# Reading an antibody interface with a GIY-YIG domain protein

The target is a GIY-YIG domain-containing protein from Bacillota, and the sequence shown may be one domain of it.

Target: MRIFFFLGASGLFYVYIVECKDGTLYTGWTVDIEKRLTAHNRGKGAKYTRSRFPVVLKYLEQVASKPEAFQREYSIKQLTREQKYQLIAQSKSDQLT

The site spans helices in the target's C-terminal half, along with neighboring strands and loops. The binder is an antibody Fv with heavy (VH) and light (VL) variable domains.

Starting design: VH: QVQLQESGPGLVKPSETLSLTCTVSGFSVGFDDWHWVRQAPGKGLEWLGVINIGGGTSYNTPFTSRLTISVDTSKNQFSLKLSSVTAADTAVYYCARLRPSFGAHWGQGTLVTVSS VL: EIVLTQSPDFQSVTPKEKVTITCRASQSIELHLHWYQQKPDQSPKLLIKHASQSASGIPSRFSGSGSGTDFTLTINSLEAEDAATYYCQQRFTLPYTFGQGTKLEIK

In silico complex, binder last:
């Protein structure tokens, strides 16, 4: 899916969810989603994803600033797996304006 | 489609508590951050505060002792309470979802007048 | 708290002309400056995010530029429907703040 080509602008912050090989979800933030996904899929991302690649991007949102990226990542990490999938589903519907 | 709508009394007496509710449709209130912003007649926009996933709040400095923002997930609503109001609190009050990726969503606004 | 100062406060403008509105921050906010349009009796509408990126569905005549402390909103060929008040907003640090607004009217 190529929807992320236009999100790589300098100075922007993103919060994302990936689904790992074992079906678990990992939440993170980044300034470059393409670079970050590549790192995850080479086993060089986060400690959690190191043994669980390949990963698939399931959720991506642009946030207003770096402090908001930290807060948003923390908040999403507090959701259950079921709630994260509900967030993913509702966000796809939201994009279909 | 995400939609927000403010509701509550349009007239509040001085020293009482201003109470407003924002009803959210098209998205679960528990999965985002929700803002209150107000605008006094003929004046600019003033950010009041935000409630995050999990109930964490941040309030603009002048309002930290008077403002409470809360969420009711069962009704898909979030609310504002502003205590000890004066005429200076007369404004149009907006609820908002401020997400850059999908644009911002604002309620239509509700005028609250503080008067005897 | 970061203060945003807009200029001008008010401008009366002829259709088809170029309009420039500035926003100056009291300290660097990097690229975390957003522009809103508000028409009479309406809610604010996001025009430009992150200093220079158009929001979805915004006409191409609207553009933004700047970084750090100095930002500009440009309307390259003003249309009658662009008569509104324009606000800049920072979300770099709490508390979030808006500029005082710039009102554009049609001559």
């Amino acid at each position: 899916m190529r929807i992320f080509f236009f999100l790589g602008a300098s100075g922007l912050f993103y919060v994302y969810i990936v689904e790992c090989k074992d079906g678990t979800l990992y939440t993170g933030w980044t300034v470059d989603i393409e670079k970050r996904l590549t790192a995850h899929n080479r086993g060089k991302g986060a400690k959690y994803t190191r043994s669980r690649f390949p990963v698939v991007l399931k959720y991506l949102e642009q946030v207003a600033s770096k402090p908001e990226a930290f807060q948003r990542e923390y908040s999403i990490k507090q959701l259950t797996r079921e709630q994260k999938y509900q967030l993913i589903a509702q966000s796809k519907s939201d994009q279909l304006t | 489609q995400v939609q927000l709508q403010e509701s509550g009394p349009g007239l509040v007496k001085p020293s009482e508590t201003l109470s407003l509710t924002c009803t959210v449709s098209g998205f679960s209130v528990g999965f985002d951050d929700w803002h209150w912003v107000r605008q006094a007649p003929g004046k600019g926009l003033e950010w009041l505060g935000v409630i995050n996933i999990g109930g964490g709040t941040s309030y603009n400095t002048p309002f930290t002792s008077r403002l409470t923002i809360s969420v009711d997930t069962s009704k898909n609503q979030f609310s504002l309470k502003l205590s000890s109001v004066t005429a200076a609190d007369t404004a149009v009050y907006y609820c908002a979802r401020l997400r850059p990726s999908f644009g911002a969503h604002w309620g239509q606004g509700t005028l609250v007048t503080v008067s005897s | 708290e970061i203060v945003l100062t807009q200029s001008p406060d008010f401008q009366s403008v002829t259709p088809k002309e170029k309009v420039t509105i500035t926003c100056r921050a009291s300290q660097s906010i990097e690229l975390h400056l957003h522009w809103y349009q508000q028409k009479p009796d309406q809610s604010p509408k996001l025009l430009i995010k992150h200093a220079s990126q158009s929001a979805s569905g915004i006409p191409s005549r609207f553009s933004g530029s700047g970084s750090g402390t100095d930002f500009t909103l440009t309307i390259n060929s003003l249309e009658a429907e662009d008569a509104a008040t324009y606000y800049c907003q920072q979300r770099f640090t709490l508390p979030y703040t808006f500029g005082q607004g710039t009102k554009l009217e049609i001559k």

All structures and outcomes here are computed, so each verdict comes from a model's assessment of the interface and not from an experiment. Each round applies one or more swaps to the working design, the best so far, and compares the two. Numbering is sequential along each chain. Binder residues are labelled VH or VL, and unlabelled residues belong to the target.

## Round 1

What happens when VH F102L puts leucine in place of a CDR-H3 ring?

Prediction: The variant ranks far lower. VH Phe102 rests against target Gln95, whereas the leucine variant cannot be placed reliably on the target. Leucine is still hydrophobic, so the ring's size or flat face may be what matters.

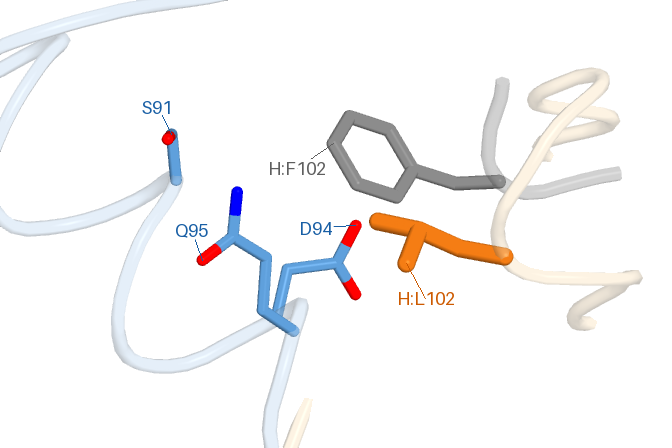
VH F102L near target Ser91, Asp94 and Gln95, with the old side chain gray, the new one orange and target residues blue. Each close-up shows one of several predicted models, with close polar atoms joined by dashes; the text goes by what most predictions agree on, which may be fewer bonds.

## Round 2

How does VH F31E, an acid in CDR-H1, fare?

Prediction: The swap is computed to be strongly unfavorable. VH Phe31 packs against target Leu79, Gln83, Gln86, Leu87 and Gln90, and its backbone hydrogen-bonds to Arg72. No dependable complex emerges with glutamate, plausibly because burying a charge beside leucines is costly.

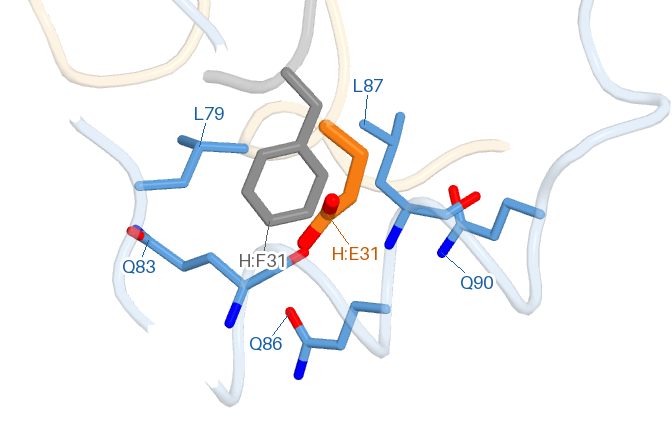
VH F31E with target Leu79, Gln83, Gln86, Leu87 and Gln90.

## Round 3

What does VH R99Y do in CDR-H3?

Prediction: It is predicted to impair binding severely. VH Arg99 hydrogen-bonds to target Tyr59 and forms a salt bridge with Glu61, though it lies near the like-charged Arg72. The tyrosine variant's placement is uncertain. Losing the salt bridge probably outweighs any relief from repulsion.

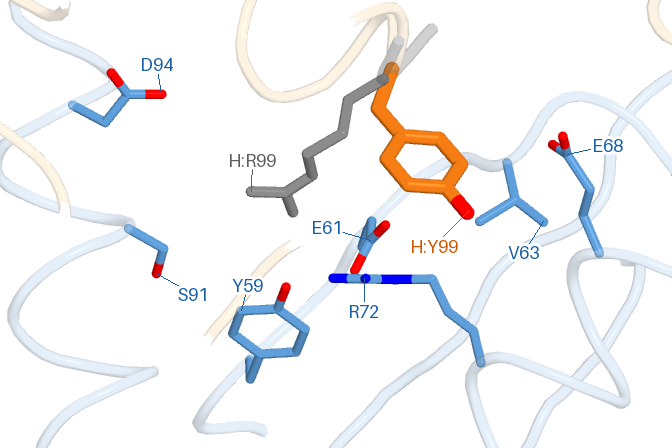
VH R99Y among target residues including Tyr59, Glu61 and Arg72.

## Round 4

VH F27W/F31S enlarges one CDR-H1 ring and removes another. What follows?

Prediction: The pair ranks lower. VH Phe27 lies against target Gln90, and VH Phe31 covers the patch around Leu79 and Leu87. The variant gives no trustworthy arrangement. Serine may leave that patch uncovered, but the effects of the swaps cannot be separated.

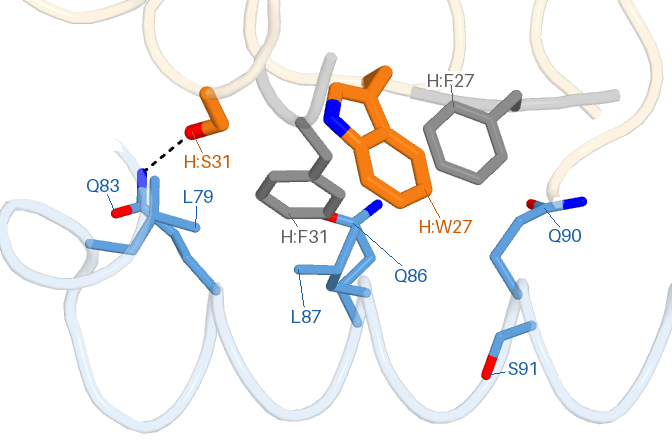
VH F27W/F31S near target Leu79, Gln83, Gln86, Leu87 and Gln90.

## Round 5

How does VH N52L/S101D, spanning CDR-H2 and CDR-H3, compare?

Prediction: A much weaker binder is expected. VH Asn52 touches target Gln71, and VH Ser101 hydrogen-bonds to the backbone of Gln62. The new contacts are unresolved. Aspartate could be repelled by nearby Glu61, although either swap might be responsible.

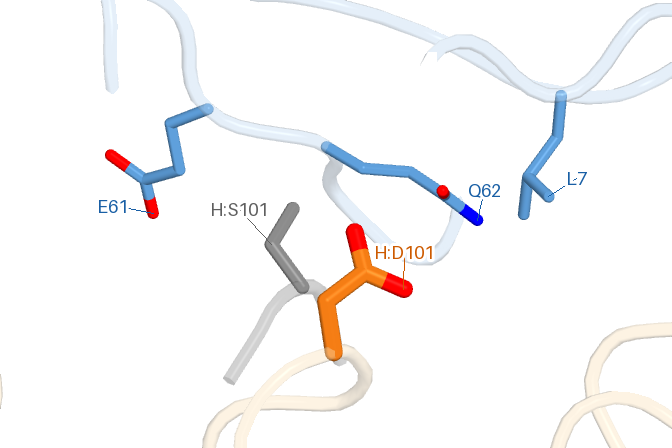
VH S101D with target Leu7, Glu61 and Gln62.

## Round 6

What comes of VH S101K/VL F92Y, which alters CDR-H3 and CDR-L3?

Prediction: This combination ranks far lower. Beforehand, VH Ser101 bonds to the target's Gln62 backbone, while VL Phe92 only grazes Ser65 and Pro67. Afterward, the model finds no convincing fit. Lysine may be too long for the serine's niche, but this round does not isolate it.

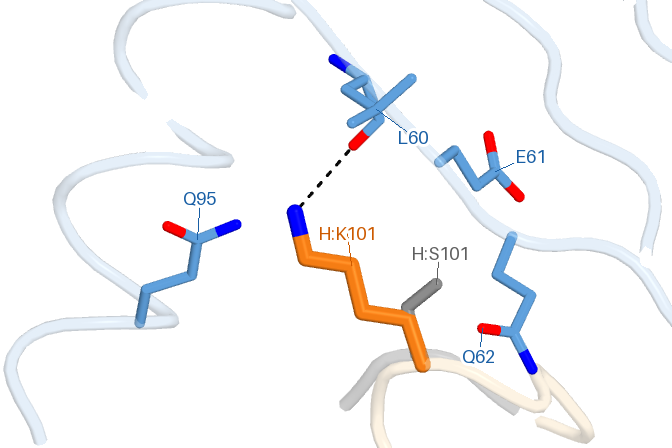
VH S101K with target Leu60, Glu61, Gln62 and Gln95.

## Round 7

What is the effect of VH F31L, an aliphatic replacement in CDR-H1?

Prediction: It is predicted to improve binding and joins the working design. VH Leu31 gives up the ring's contact with target Gln90 but keeps Leu79, Gln83, Gln86, Leu87 and the backbone bond to Arg72. Elsewhere, VH Phe102 gains packing on Tyr59 and Glu61, and VL Leu31 reaches Gly11. A smaller hydrophobe may cover the patch while letting other loops settle closer.

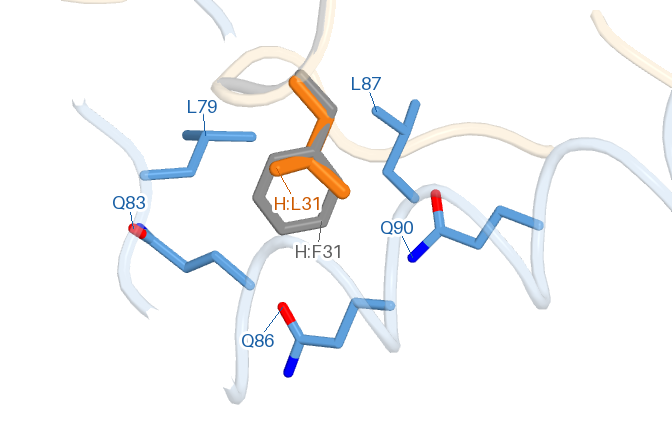
VH F31L beside target Leu79, Gln83, Gln86, Leu87 and Gln90.

## Round 8

How does shortening a CDR-L3 side chain with VL R91S play out?

Prediction: The swap is computed to be unfavorable. VL Arg91 forms a salt bridge with target Glu68, packs against Ala64 and bonds to Ser65 through its backbone. Serine here only brushes Ala64 and Glu68, and heavy-chain contacts with Arg72, Gln71 and Ala64 also drop away. Losing the polar link to Glu68 is a likely cost.

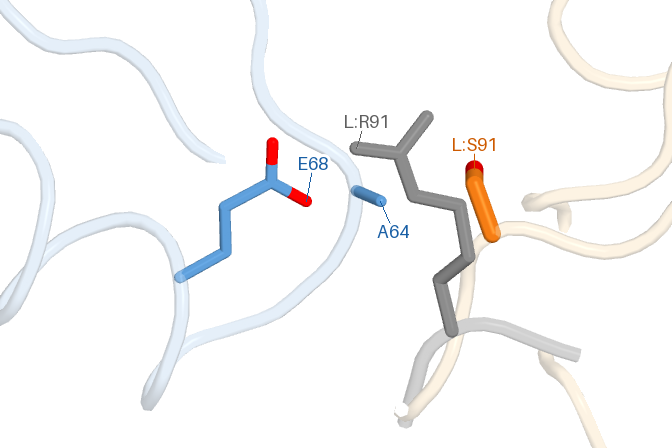
VL R91S with target Ala64 and Glu68.

## Round 9

What if VH D32W trades a CDR-H1 acid for a large ring?

Prediction: The ranking is essentially unchanged, and the swap is not kept. VH Asp32 pairs with target Arg72, whereas tryptophan lies against Leu87, Gln90 and Ser91 and hydrogen-bonds to Gln90. The binder shifts, losing contacts at Gln71 and Leu79, while VH Asp33 takes over the Arg72 salt bridge and VH Arg99 pairs with Glu68. Gains and losses appear to cancel.

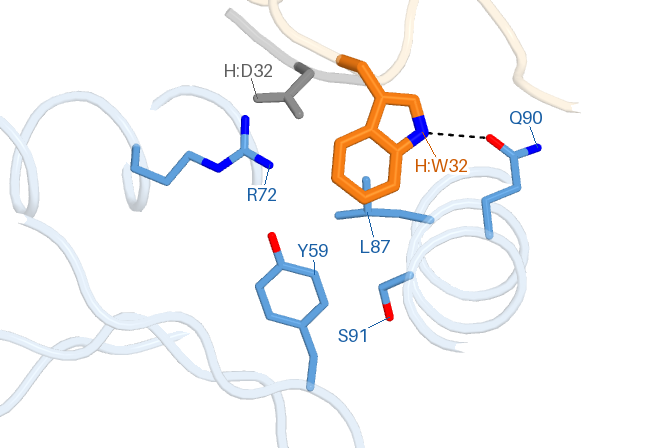
VH D32W with target Tyr59, Arg72, Leu87, Gln90 and Ser91.

## Round 10

Where does VL R91Y, an aromatic option in CDR-L3, rank?

Prediction: It ranks lower than the working design. Tyrosine retains arginine's packing on target Ala64, but the Glu68 salt bridge and the bond to Ser65 disappear. VH Ser28 also loses its hydrogen bonding to Gln90. Bulk alone seems a poor substitute for a polar partner to Glu68.

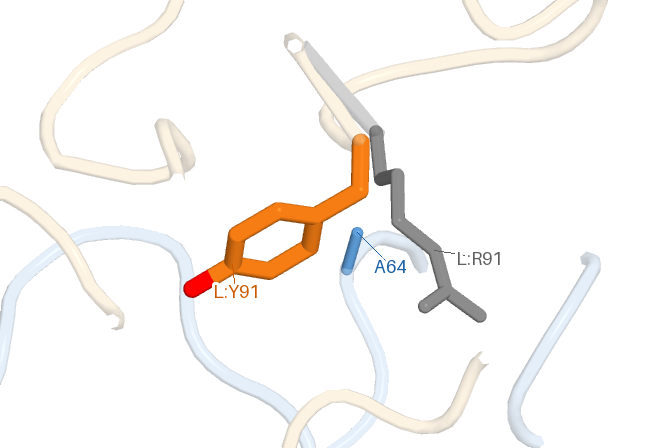
VL R91Y near target Ala64, with the old binder laid onto the new pose.

## Round 11

What does VL R91L do at the same position?

Prediction: Leucine is expected to make a far weaker binder. Arginine engages target Ala64, Ser65 and Glu68, while this variant has no well-defined binding mode. A purely nonpolar side chain offers Glu68 neither charge nor a hydrogen bond, which may explain the drop.

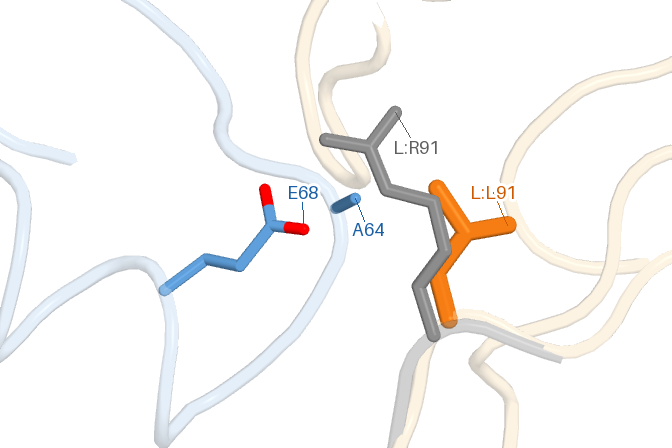
VL R91L near target Ala64 and Glu68, with the variant laid onto the earlier design's pose.

## Round 12

How does CDR-H3 respond to the conservative pair VH S101T/F102Y?

Prediction: The pair is computed to be roughly neutral and is set aside. VH Ser101 contacts target Glu61 and Gln62, whereas threonine meets Ala64 and hydrogen-bonds to Glu68. VH Phe102 lies among Tyr59, Glu61, Ser91, Asp94 and Gln95, whereas tyrosine sits on Gln62 and Val63. The binder has moved, so a similar rank conceals a different interface.

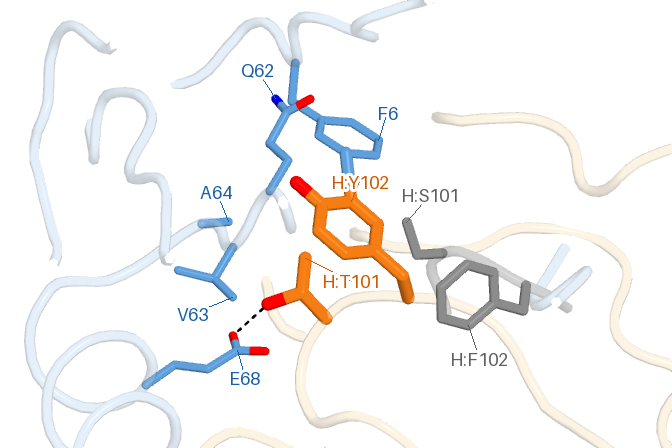
VH S101T/F102Y near target Gln62, Val63, Ala64 and Glu68, with the old binder laid onto the new pose.

## Round 13

What results from VH P100R in the middle of CDR-H3?

Prediction: The swap is predicted to impair binding greatly. VH Pro100 rests on target Val63 and Ala64, while arginine lies against Glu68 in a shifted complex. Heavy-chain contacts with Gln71 and Arg72 are lost, though VL Lys49 gains a bond to the Thr97 backbone. Proline's rigidity may hold the loop in a useful shape.

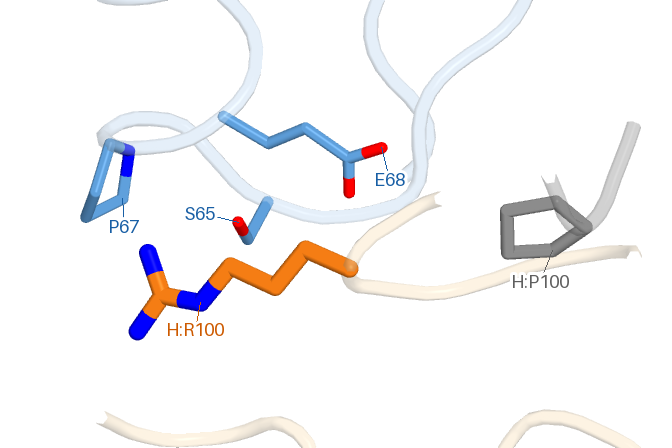
VH P100R near target Ser65, Pro67 and Glu68, with the old binder laid onto the new pose.

## Round 14

What happens when VL H32A trims a CDR-L1 side chain to a methyl group?

Prediction: The variant ranks far higher and becomes the working design. VL His32 packs against target Phe13 and Ser65 and bonds to the Ala64 backbone, while alanine only skims Ala64, Ser65 and Glu68. Its neighbors gain packing: VL Leu31 on Leu12, VL His50 on Val63 and VL Phe92 on Ser65. Removing the ring may let the light chain seat more closely. The heavy-chain contacts lost in round 8 vanish here too, suggesting that they are dispensable.

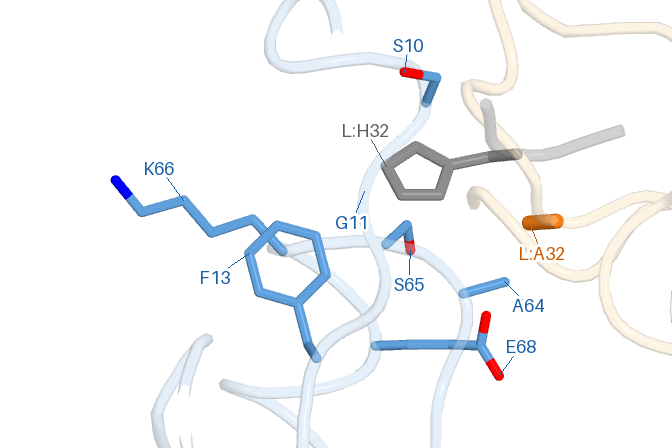
VL H32A among target residues including Phe13, Ala64, Ser65 and Glu68.

## Round 15

How does VL S56L/R91S, in CDR-L2 and CDR-L3, fare?

Prediction: The pair is computed to be favorable, and both swaps carry forward. VL Ser56 has no consistent target contact, but leucine reaches Thr97. VL Ser91 replaces arginine's salt bridge to Glu68 with a hydrogen bond, which it does not make in round 8. The smaller VL Ala32 may now allow that approach, though neither new swap can be credited alone.

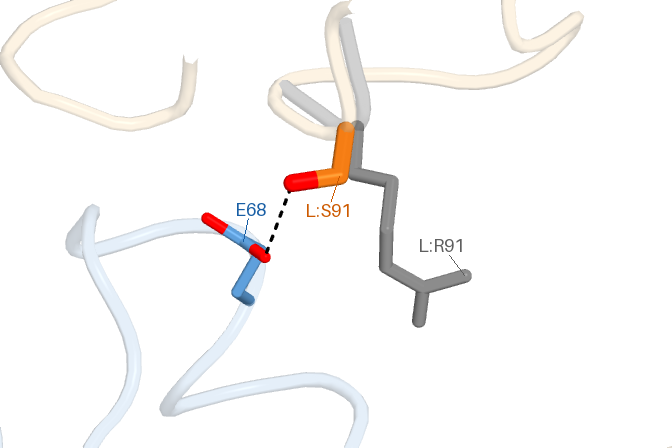
VL R91S with target Glu68.

## Round 16

What does VL F92Y do by itself in CDR-L3?

Prediction: It ranks about the same, so phenylalanine stays. Either ring packs against target Ser65 and Pro67, and the hydroxyl adds no evident bond. This points toward VH S101K as the problem in round 6, although the surrounding design has since changed.

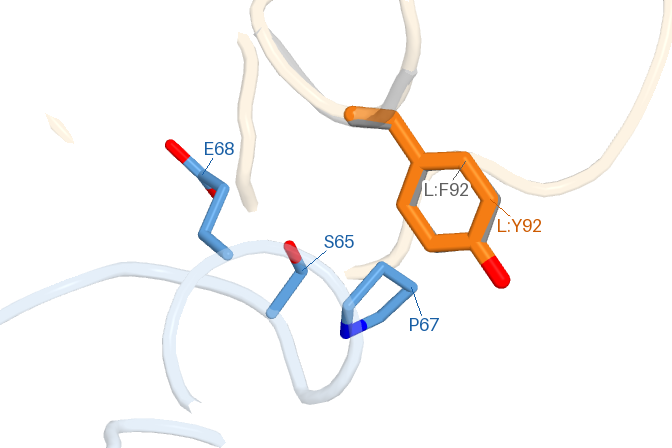
VL F92Y with target Ser65, Pro67 and Glu68.

## Round 17

How does VH L31Q, a neutral polar swap in CDR-H1, compare?

Prediction: The variant is expected to be a weaker binder. VH Leu31 covers target Leu79, Gln83 and Gln86. Glutamine keeps Gln83 and hydrogen-bonds to Gln86 and Gln90, but it leaves Leu79, and VL Leu31 loses its packing on Ala64. The new bonds apparently do not repay the lost hydrophobic contact.

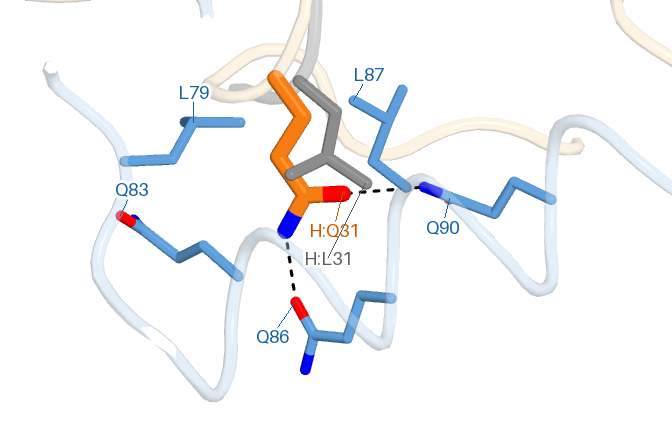
VH L31Q with target Leu79, Gln83, Gln86, Leu87 and Gln90.

## Round 18

What follows when VH S28L removes a CDR-H1 hydroxyl?

Prediction: Binding is predicted to change little, and serine is retained. VH Ser28 bonds to target Gln90 through both side chain and backbone. Leucine keeps the backbone bond and packs against Gln86 and Gln90, which seems an even exchange.

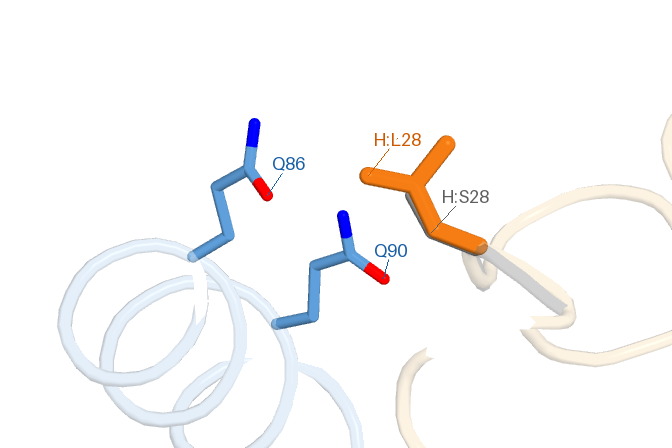
VH S28L with target Gln86 and Gln90.

## The final design

The best design is that of round 15, carrying VH F31L and VL H32A/S56L/R91S. It ranks far higher than the start, and its interface is modelled with confidence.

Final design: VH: QVQLQESGPGLVKPSETLSLTCTVSGFSVGLDDWHWVRQAPGKGLEWLGVINIGGGTSYNTPFTSRLTISVDTSKNQFSLKLSSVTAADTAVYYCARLRPSFGAHWGQGTLVTVSS VL: EIVLTQSPDFQSVTPKEKVTITCRASQSIELALHWYQQKPDQSPKLLIKHASQSALGIPSRFSGSGSGTDFTLTINSLEAEDAATYYCQQSFTLPYTFGQGTKLEIK

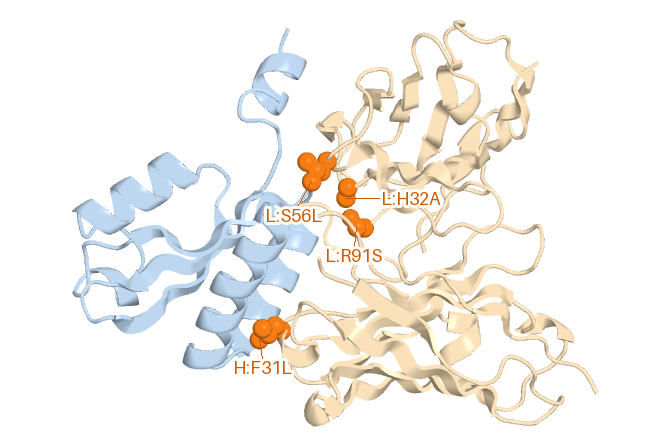
The whole final complex, with the target pale blue, the binder pale orange and side chains that differ from the start as orange spheres.

## What this target wants

On the heavy chain, the predictions favor a medium-sized hydrophobe at VH 31 against target Leu79 and nearby glutamines. In CDR-H3 they favor VH Arg99 opposite Glu61, proline at VH 100, a small hydroxyl side chain at VH 101 and an aromatic ring at VH 102. Salt bridges from VH Asp32 to Arg72 and from VH Arg97 to Asp94 also feature in the final model, though the former is replaceable and the latter untested.

On the light chain, the predictions favor a small residue at VL 32 and a polar side chain at VL 91 that can reach Glu68. Leucine at VL 56 adds a contact with Thr97, but its separate value is unknown. VH 28 tolerates leucine, and VL 92 accepts phenylalanine or tyrosine.

The same predictions argue against polar or acidic residues at VH 31, leucine or tyrosine at VL 91, and removing the arginine, proline or ring from VH 99, 100 or 102. Charge at VH 101 also looks risky, although that evidence comes only from paired swaps.